# A nanobody against the helical face of PilF

How do you grip a surface that is oily in one place and charged a few residues away? Our target, the Tfp pilus assembly protein PilF from Povalibacter, poses that problem. Its helices mix aromatic and aliphatic side chains with arginines and lysines, and a nearby loop carries glutamate. A binder has to cover the greasy parts without stranding polar groups away from water.

The target: MLLLSALALLASCSSSPNRERVQLMQLARQADLNYQSGKFDVARQQYERLVAANPRFVPGHLRLGALAYRKGDVSSARERFEIATRLDPRNEQAKYNLAMLHLNEASRLLNDYAKLTAKATHRQDVLVLLSHLKEFGEK

The starting binder, a 116-residue nanobody: EVQLVESGGGLVQAGGSLRLSCAASGSIGIFNVMGWYRQAPGKQRVVVASISSSGRTDYSNSVKGRFTISRDNAKNTVYLQMNSLKPEDTAVYYCWLRANFGLQYWGQGTQVTVSS

The predicted pose of the binder on its target:
Amino acid sequence: MLLLSALALLASCSSSPNRERVQLMQLARQADLNYQSGKFDVARQQYERLVAANPRFVPGHLRLGALAYRKGDVSSARERFEIATRLDPRNEQAKYNLAMLHLNEASRLLNDYAKLTAKATHRQDVLVLLSHLKEFGEK
Amino acid sequence: EVQLVESGGGLVQAGGSLRLSCAASGSIGIFNVMGWYRQAPGKQRVVVASISSSGRTDYSNSVKGRFTISRDNAKNTVYLQMNSLKPEDTAVYYCWLRANFGLQYWGQGTQVTVSS
């Protein structure tokens, strides 16, 4: 009798929708702390849970895109940043991240181009552009 | 994946010098800042110096004029020349890299001990 009553109370408390929202908010804060401290595998798993619970969670897509880029998966990074821009077209961070991804990839290709020969047709203009991009990315 | 490997720590007498090195492996991209933080026993980790990929430097007030940060972009390596060392410079020194998208990387740390 008493044991059955205690089990019933525990079961009913575990299903509160408000408790789940609070847990997801705390998970988001913890994920950001892990991301900022470089605990990337833990942060990735947490952001995957957050986006699974809310596919419209723009910060989750931005972080998952960055984490994909960290592993060298540029195509998944681009896809995640594009999802973020579609979900919130006015999101400044989403637009900036997508632009920076493209600039970083273009810079890699332009650097390779400049190394081909000292006589490459566009070499001087490419070197000037690369110097300006370095200064831009530092701000 | 980016990894940072520090070297150059050790024991030195006050007034002496040390040079720290940190090499970054992996692709760090064109948009990055490298630098050094330090953590004295029982204290928080604090910035010492930083240098951007274009060579722009920043120093904490406690090390200005004594420490010089530099980098070799071809080797993805950052250096910290520490002159006129004081006992209060005793700490674990951590190499640090800020890359795209708020990604930050830390080295394992190297001990610097300055004896009086």

Every structure and binding effect here is a computed best guess, not a measurement. Numbering runs sequentially along each chain, without an antibody scheme, and mutations are always in the binder.

At the outset, the binder's CDR1 lies against target Asn104 and Lys134, and CDR2 meets target Glu138. CDR3 puts Phe101 beside target Tyr69 and Phe81, and Leu103 against target Tyr35 and Phe40. Each trial modifies the current lead, the best design so far.

## CDR1 and the CDR2 turn

Trial 1 changes glycine 29 to aspartate, phenylalanine 31 to alanine and glutamine 104 to threonine. As far as binding the target goes, the combination is predicted to be beneficial. Where glycine only grazed target Asn104, Asp29 forms a salt bridge with target Arg108 and a hydrogen bond to Tyr69. Ala31 gives up the ring's broad packing and touches only target Lys134, while Thr104 in CDR3 stays peripheral. The charge pair is a plausible contributor, but we cannot divide the credit. This becomes the current lead.

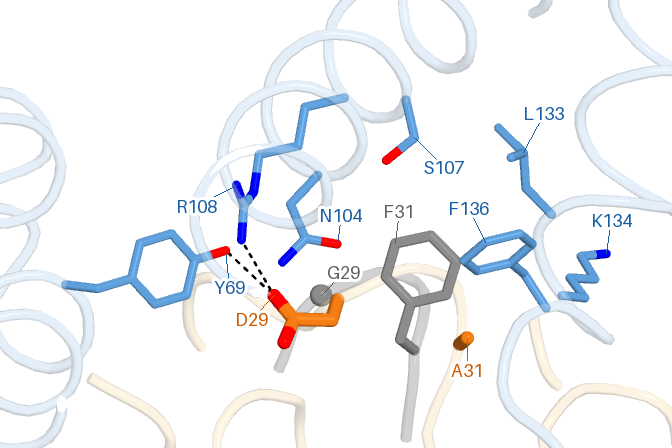
Phenylalanine 31 to alanine and glycine 29 to aspartate near target Tyr69, Asn104, Arg108 and Lys134, with old side chains gray, new ones orange and target residues blue. Throughout, dashed lines are the polar contacts of just the one model drawn; some don't hold up in repeat predictions, and the text doesn't count them.

Trial 2 takes serine 54 to glycine. Under this mutation, the interface is expected to become neither stronger nor weaker. The CDR2 serine packed on target Glu135 and hydrogen-bonded to Glu138. Glycine uses its backbone to bond to target Lys134 and Glu138, which may compensate. We keep serine.

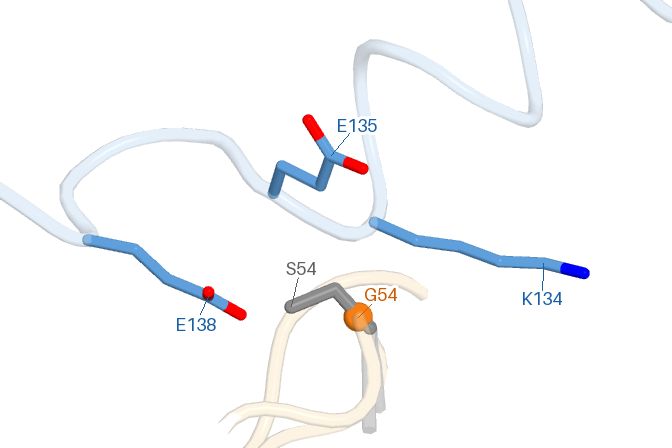
Serine 54 to glycine, with target Lys134, Glu135 and Glu138.

Trial 3 combines serine 27 to arginine, aspartate 29 to serine and asparagine 100 to glutamine. The predicted outcome is essentially no change in affinity. Ser29 loses the links to target Arg108 and Tyr69. Arg27 trades a hydrogen bond to target Arg108 for packing and a salt bridge with Glu105, though it sits near Arg108's like charge. Gln100 keeps the bond to target Asn104. Gains and losses may cancel, and the current lead stays.

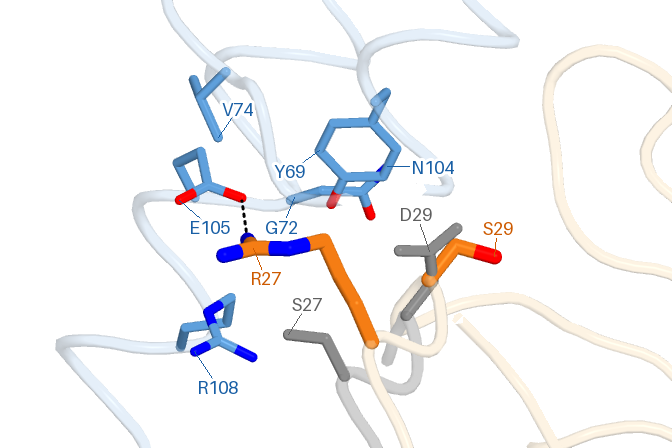
Serine 27 to arginine and aspartate 29 to serine, with target Tyr69, Glu105 and Arg108.

## CDR3 and its flanking loops

Trial 4 changes only asparagine 100 to serine. For binding, this is predicted to be beneficial. Both versions of this CDR3 residue hydrogen-bond to target Asn104, so the contacts do not explain the gain. Ser100 joins the current lead.

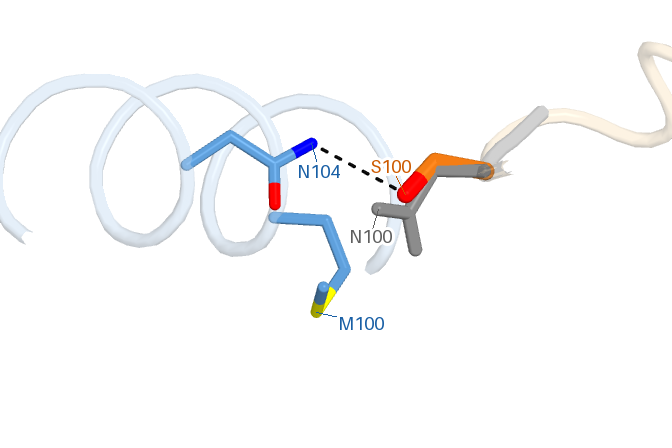
Asparagine 100 to serine, with target Met100 and Asn104.

Trial 5 brings alanine 31 to leucine, serine 52 to glycine and glycine 102 to serine. Under these mutations, the modelled interface becomes weaker. Leu31 adds packing on target Leu133, but the binder's neighbouring Ile30 loses target Leu130, Leu133 and Lys134. Gly52 has no hydroxyl to offer target Glu138, and Ser102 makes only glancing contact. Either loss could matter, and we keep none of the three.

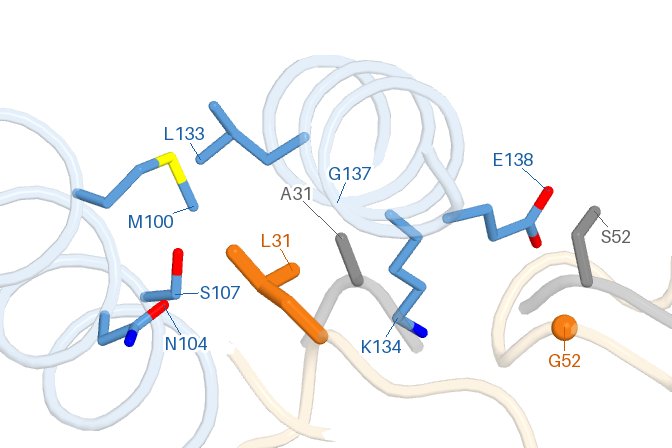
Alanine 31 to leucine and serine 52 to glycine, with target Leu133, Lys134 and Glu138.

Trial 6 makes aspartate 29 to arginine, serine 52 to phenylalanine and phenylalanine 101 to proline. The prediction is a large loss of affinity. No reliable complex emerges, so we reason from what is removed: the salt bridge to target Arg108, a hydrogen bond to Glu138, and the ring nestled among target Ala66, Tyr69, Phe81, Asn97, Met100 and Leu101. Proline also restricts a backbone that bonded to target Tyr35. The current lead stands.

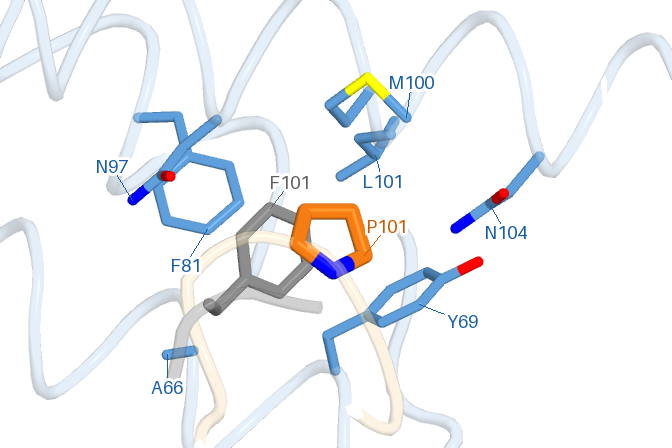
Phenylalanine 101 to proline, with target Ala66, Tyr69, Phe81 and Leu101.

Trial 7 tries aspartate 29 to asparagine, serine 54 to asparagine and phenylalanine 101 to valine. As far as binding goes, the set is predicted to be highly detrimental. Again the binder cannot be placed with confidence. Asn29 lacks the charge that paired with target Arg108, Asn54 alters a partner of Glu138, and valine is probably too short to fill the ring's pocket. Both this trial and the previous one remove Asp29 and Phe101, so neither isolates a cause. We discard the set.

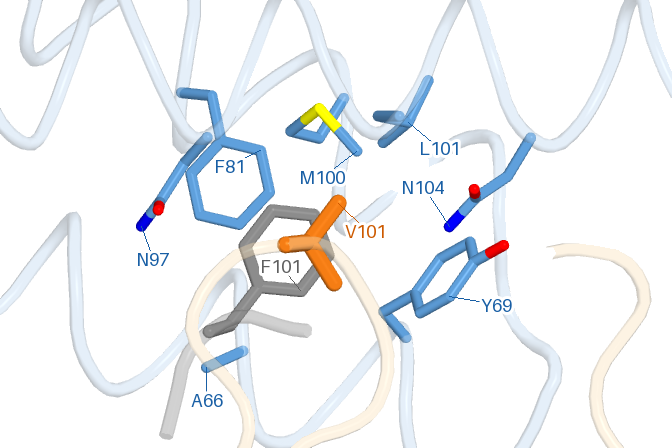
Phenylalanine 101 to valine, with target Tyr69, Phe81, Met100 and Leu101.

## The Glu138 edge and the Tyr69 face

Trial 8 changes serine 52 to histidine. With it, the interface is expected to be about as strong as before. Serine's hydrogen bond to target Glu138 gives way to bonds with the backbone of Lys134 and Phe136, plus packing on Glu135 and Glu138. It looks like an even trade, and serine stays.

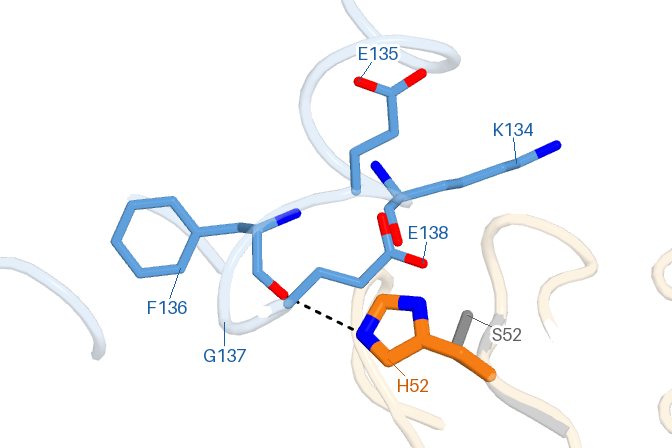
Serine 52 to histidine, with target Lys134, Glu135, Phe136 and Glu138.

Trial 9 groups isoleucine 30 to leucine, glycine 102 to asparagine and tyrosine 105 to histidine. Predicted affinity is about unchanged. Leu30 keeps target Leu130 and Lys134 but loses Ser107 and Leu133. Asn102 hardly reaches the target, and His105 retains target Phe40 while adding Arg70. These modest exchanges seem to balance, and none is adopted.

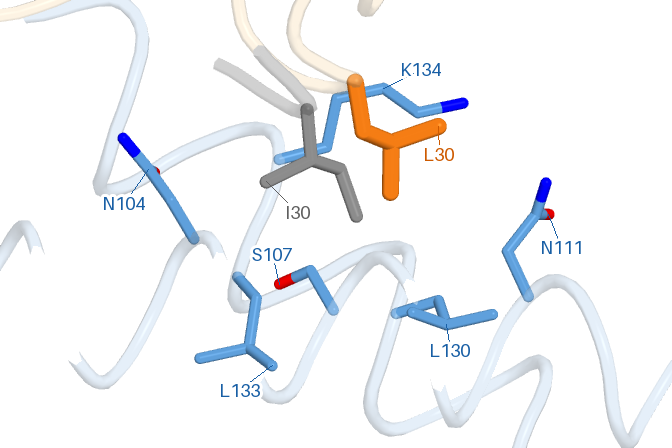
Isoleucine 30 to leucine, with target Ser107, Leu130, Leu133 and Lys134.

Trial 10 introduces arginine 56 to lysine, phenylalanine 101 to tryptophan and threonine 104 to arginine. For binding the target, the trio is predicted to be beneficial. Trp101 keeps phenylalanine's packing partners and adds a hydrogen bond to target Asn97, suiting a greasy pocket with a polar wall. Arg104 reaches much further than threonine, packing on target Phe40 and bonding to Gln36's backbone, while its own backbone bonds to target Arg70. In CDR2, Lys56 loses the salt bridge to target Glu138. The CDR3 additions plausibly outweigh that loss, though neither is tested alone. All three enter the current lead.

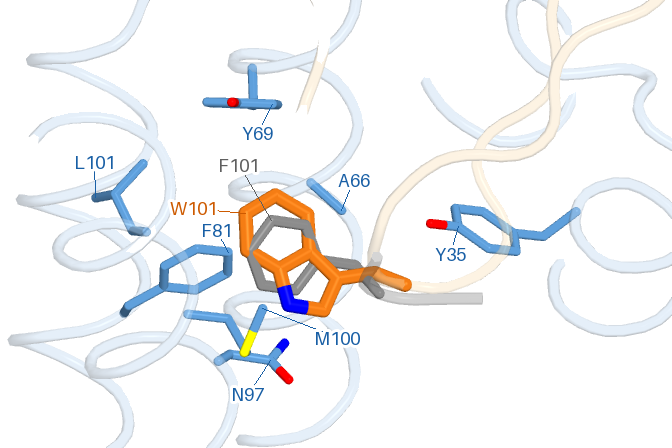
Phenylalanine 101 to tryptophan, with target Tyr35, Tyr69, Phe81 and Asn97.

Trial 11 revisits serine 52 to histidine on this new lead. Under the mutation, the interface is now predicted to become far weaker. Serine's bond to target Glu138 is removed, and there is no trustworthy structure to show what replaces it. Histidine was tolerated in trial 8, so its effect appears to depend on the other mutations. Perhaps losing the Arg56 salt bridge leaves CDR2 less forgiving. Serine stays.

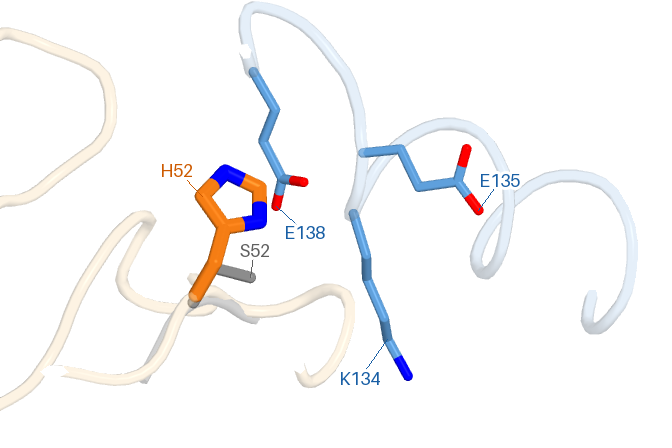
Serine 52 to histidine, laid onto the current lead's pose, with target Lys134, Glu135 and Glu138.

Trial 12 repeats serine 54 to glycine. The computed outcome is no real change in affinity. Backbone bonds to target Lys134 and Glu138 again replace serine's contacts, suggesting that this hydroxyl is dispensable. The current lead is unchanged.

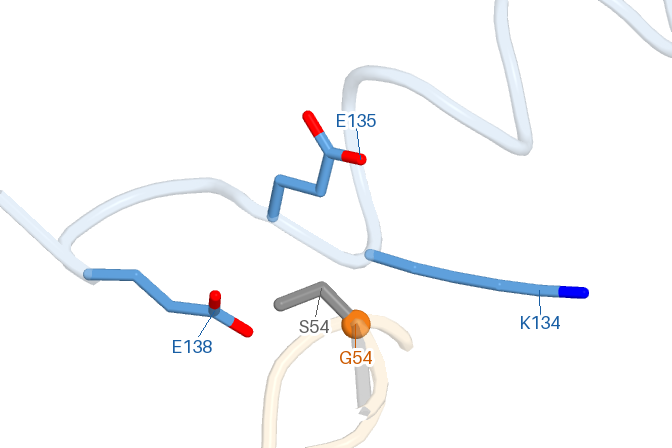
Serine 54 to glycine, beside target Lys134, Glu135 and Glu138.

Trial 13 takes serine 52 to tyrosine. As far as binding goes, this is predicted to be strongly detrimental. The ring rests on target Glu138 without serine's hydrogen bond. Nearby, the binder's Ser53 loses its bond to the backbone of target Lys134, and Ser54 loses Glu135. In this lead, a bulky residue seems to unsettle the whole turn, so we retain serine.

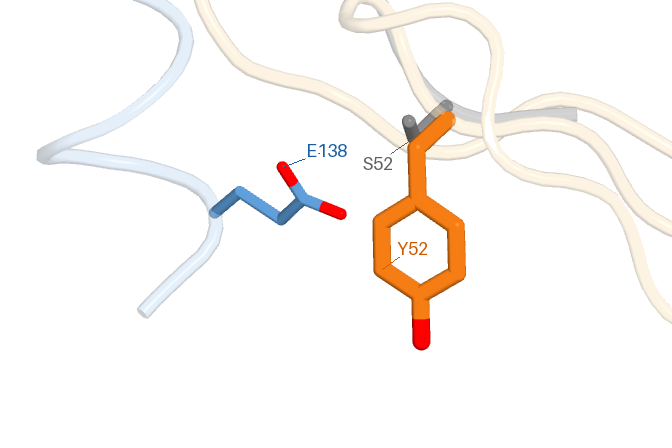
Serine 52 to tyrosine, with target Glu138.

## The aliphatic contacts of CDR1 and CDR3

Trial 14 combines aspartate 29 to asparagine, isoleucine 30 to tyrosine and serine 54 to valine. Under these mutations, the modelled interface becomes much weaker. Asn29 still packs on target Asn104 but loses the salt bridge and both hydrogen bonds. Tyr30 loses target Leu133, and Val54 swaps the bond to target Glu138 for packing. The binder's Ser53 and Ser100 also lose their hydrogen bonds. The cumulative loss of polar contacts may be responsible, and the set is dropped.

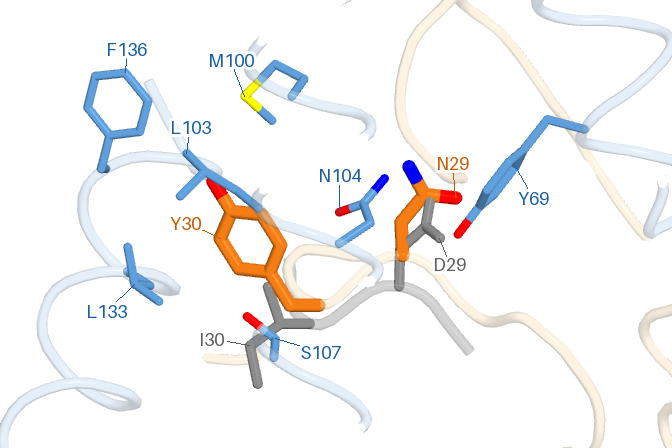
Isoleucine 30 to tyrosine and aspartate 29 to asparagine, with target Tyr69, Asn104, Ser107 and Leu133.

Trial 15 changes leucine 103 to aspartate. We get a large predicted loss of affinity. Leucine packed against target Tyr35, Phe40, Ala66 and Arg70, whereas aspartate makes just a hydrogen bond to Tyr35. The binder's Trp101 also loses its backbone bond to that tyrosine. A carboxylate is costly to strip of water, and no salt bridge with target Arg70 forms to repay it. This patch apparently wants hydrocarbon, so leucine stays.

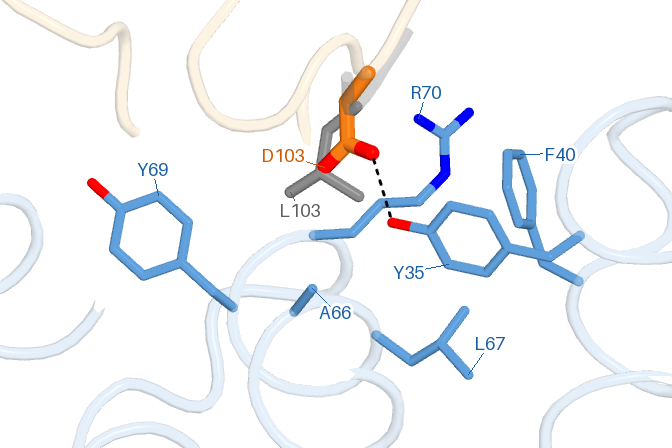
Leucine 103 to aspartate, with target Tyr35, Phe40, Ala66 and Arg70.

Trial 16 trims isoleucine 30 to valine. For binding, the expected effect is neutral. Valine loses target Lys134 but keeps Ser107 and Leu133, which seems to be enough. The current lead keeps isoleucine.

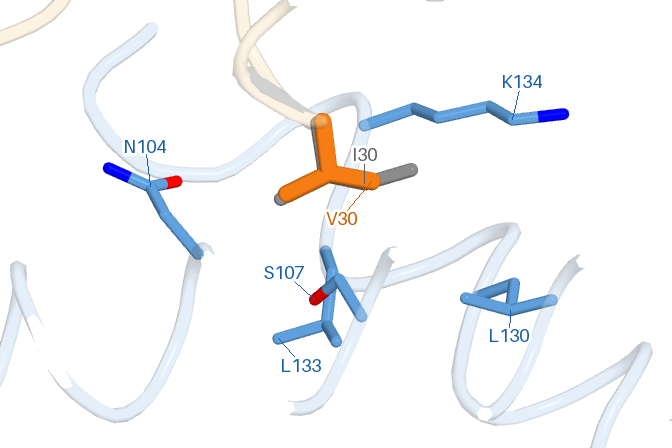
Isoleucine 30 to valine, with target Ser107, Leu133 and Lys134.

Trial 17 makes serine 54 to methionine, serine 100 to proline and leucine 103 to tyrosine. With these, the interface is predicted to become far weaker. No dependable binding geometry is found. The mutations remove hydroxyls that bonded to target Glu138 and Asn104, constrain the CDR3 backbone, and put a larger ring where leucine fitted. Any of them could be responsible, and none is kept.

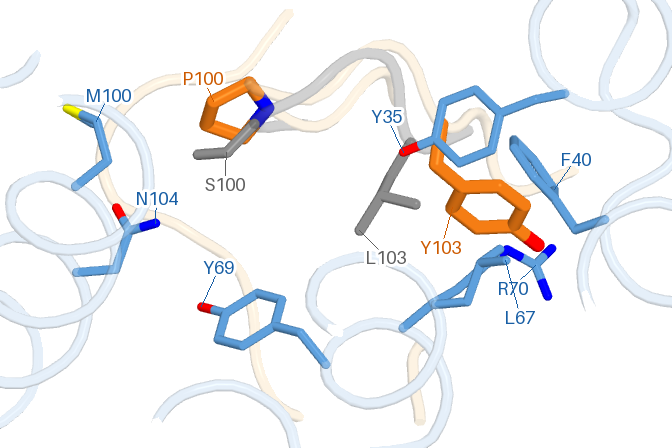
Leucine 103 to tyrosine and serine 100 to proline, laid onto the current lead's pose, with target Tyr35, Phe40, Arg70 and Asn104.

## What the target wants

The best design overall comes from trial 10. It differs from the start at Asp29, Ala31, Lys56, Ser100, Trp101 and Arg104, and is predicted to bind far better, with a confidently modelled interface.

Its sequence: EVQLVESGGGLVQAGGSLRLSCAASGSIDIANVMGWYRQAPGKQRVVVASISSSGKTDYSNSVKGRFTISRDNAKNTVYLQMNSLKPEDTAVYYCWLRASWGLRYWGQGTQVTVSS

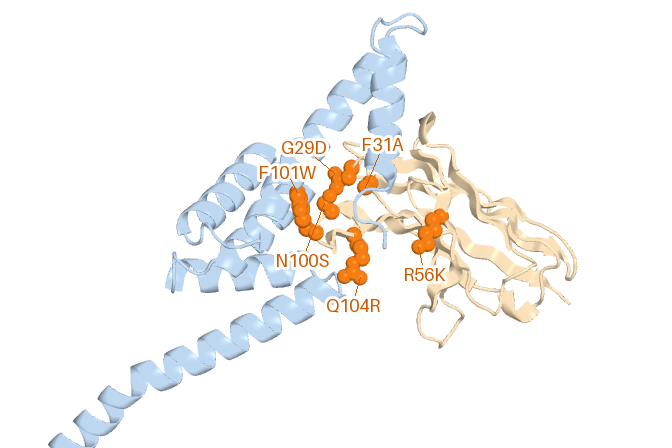
The final complex, with the target pale blue, the binder pale orange and the side chains that differ from the start as orange spheres.

In CDR3, the predictions favor a large aromatic at binder position 101, with tryptophan filling the pocket by target Tyr69 and Phe81 and bonding to Asn97. They favor leucine at 103 against target Tyr35 and Phe40, and serine at 100 facing target Asn104. Arginine at 104 extends the interface to target Gln36, though its own contribution is not isolated.

In CDR1, they favor aspartate at 29 opposite target Arg108, although a rearranged set of charges does about as well. Position 30 suits a branched aliphatic residue, and the best design keeps 31 small. In CDR2, they favor serine at 52 for target Glu138, and serine or glycine at 54.

The clearest things to avoid are a carboxylate at 103 and, in the final design, a ring at 52. Proline at 100 or 101 and valine at 101 are also suspect, though they appear only in combinations. And a mutation predicted to be harmless in one design needs checking again once the rest of the interface changes.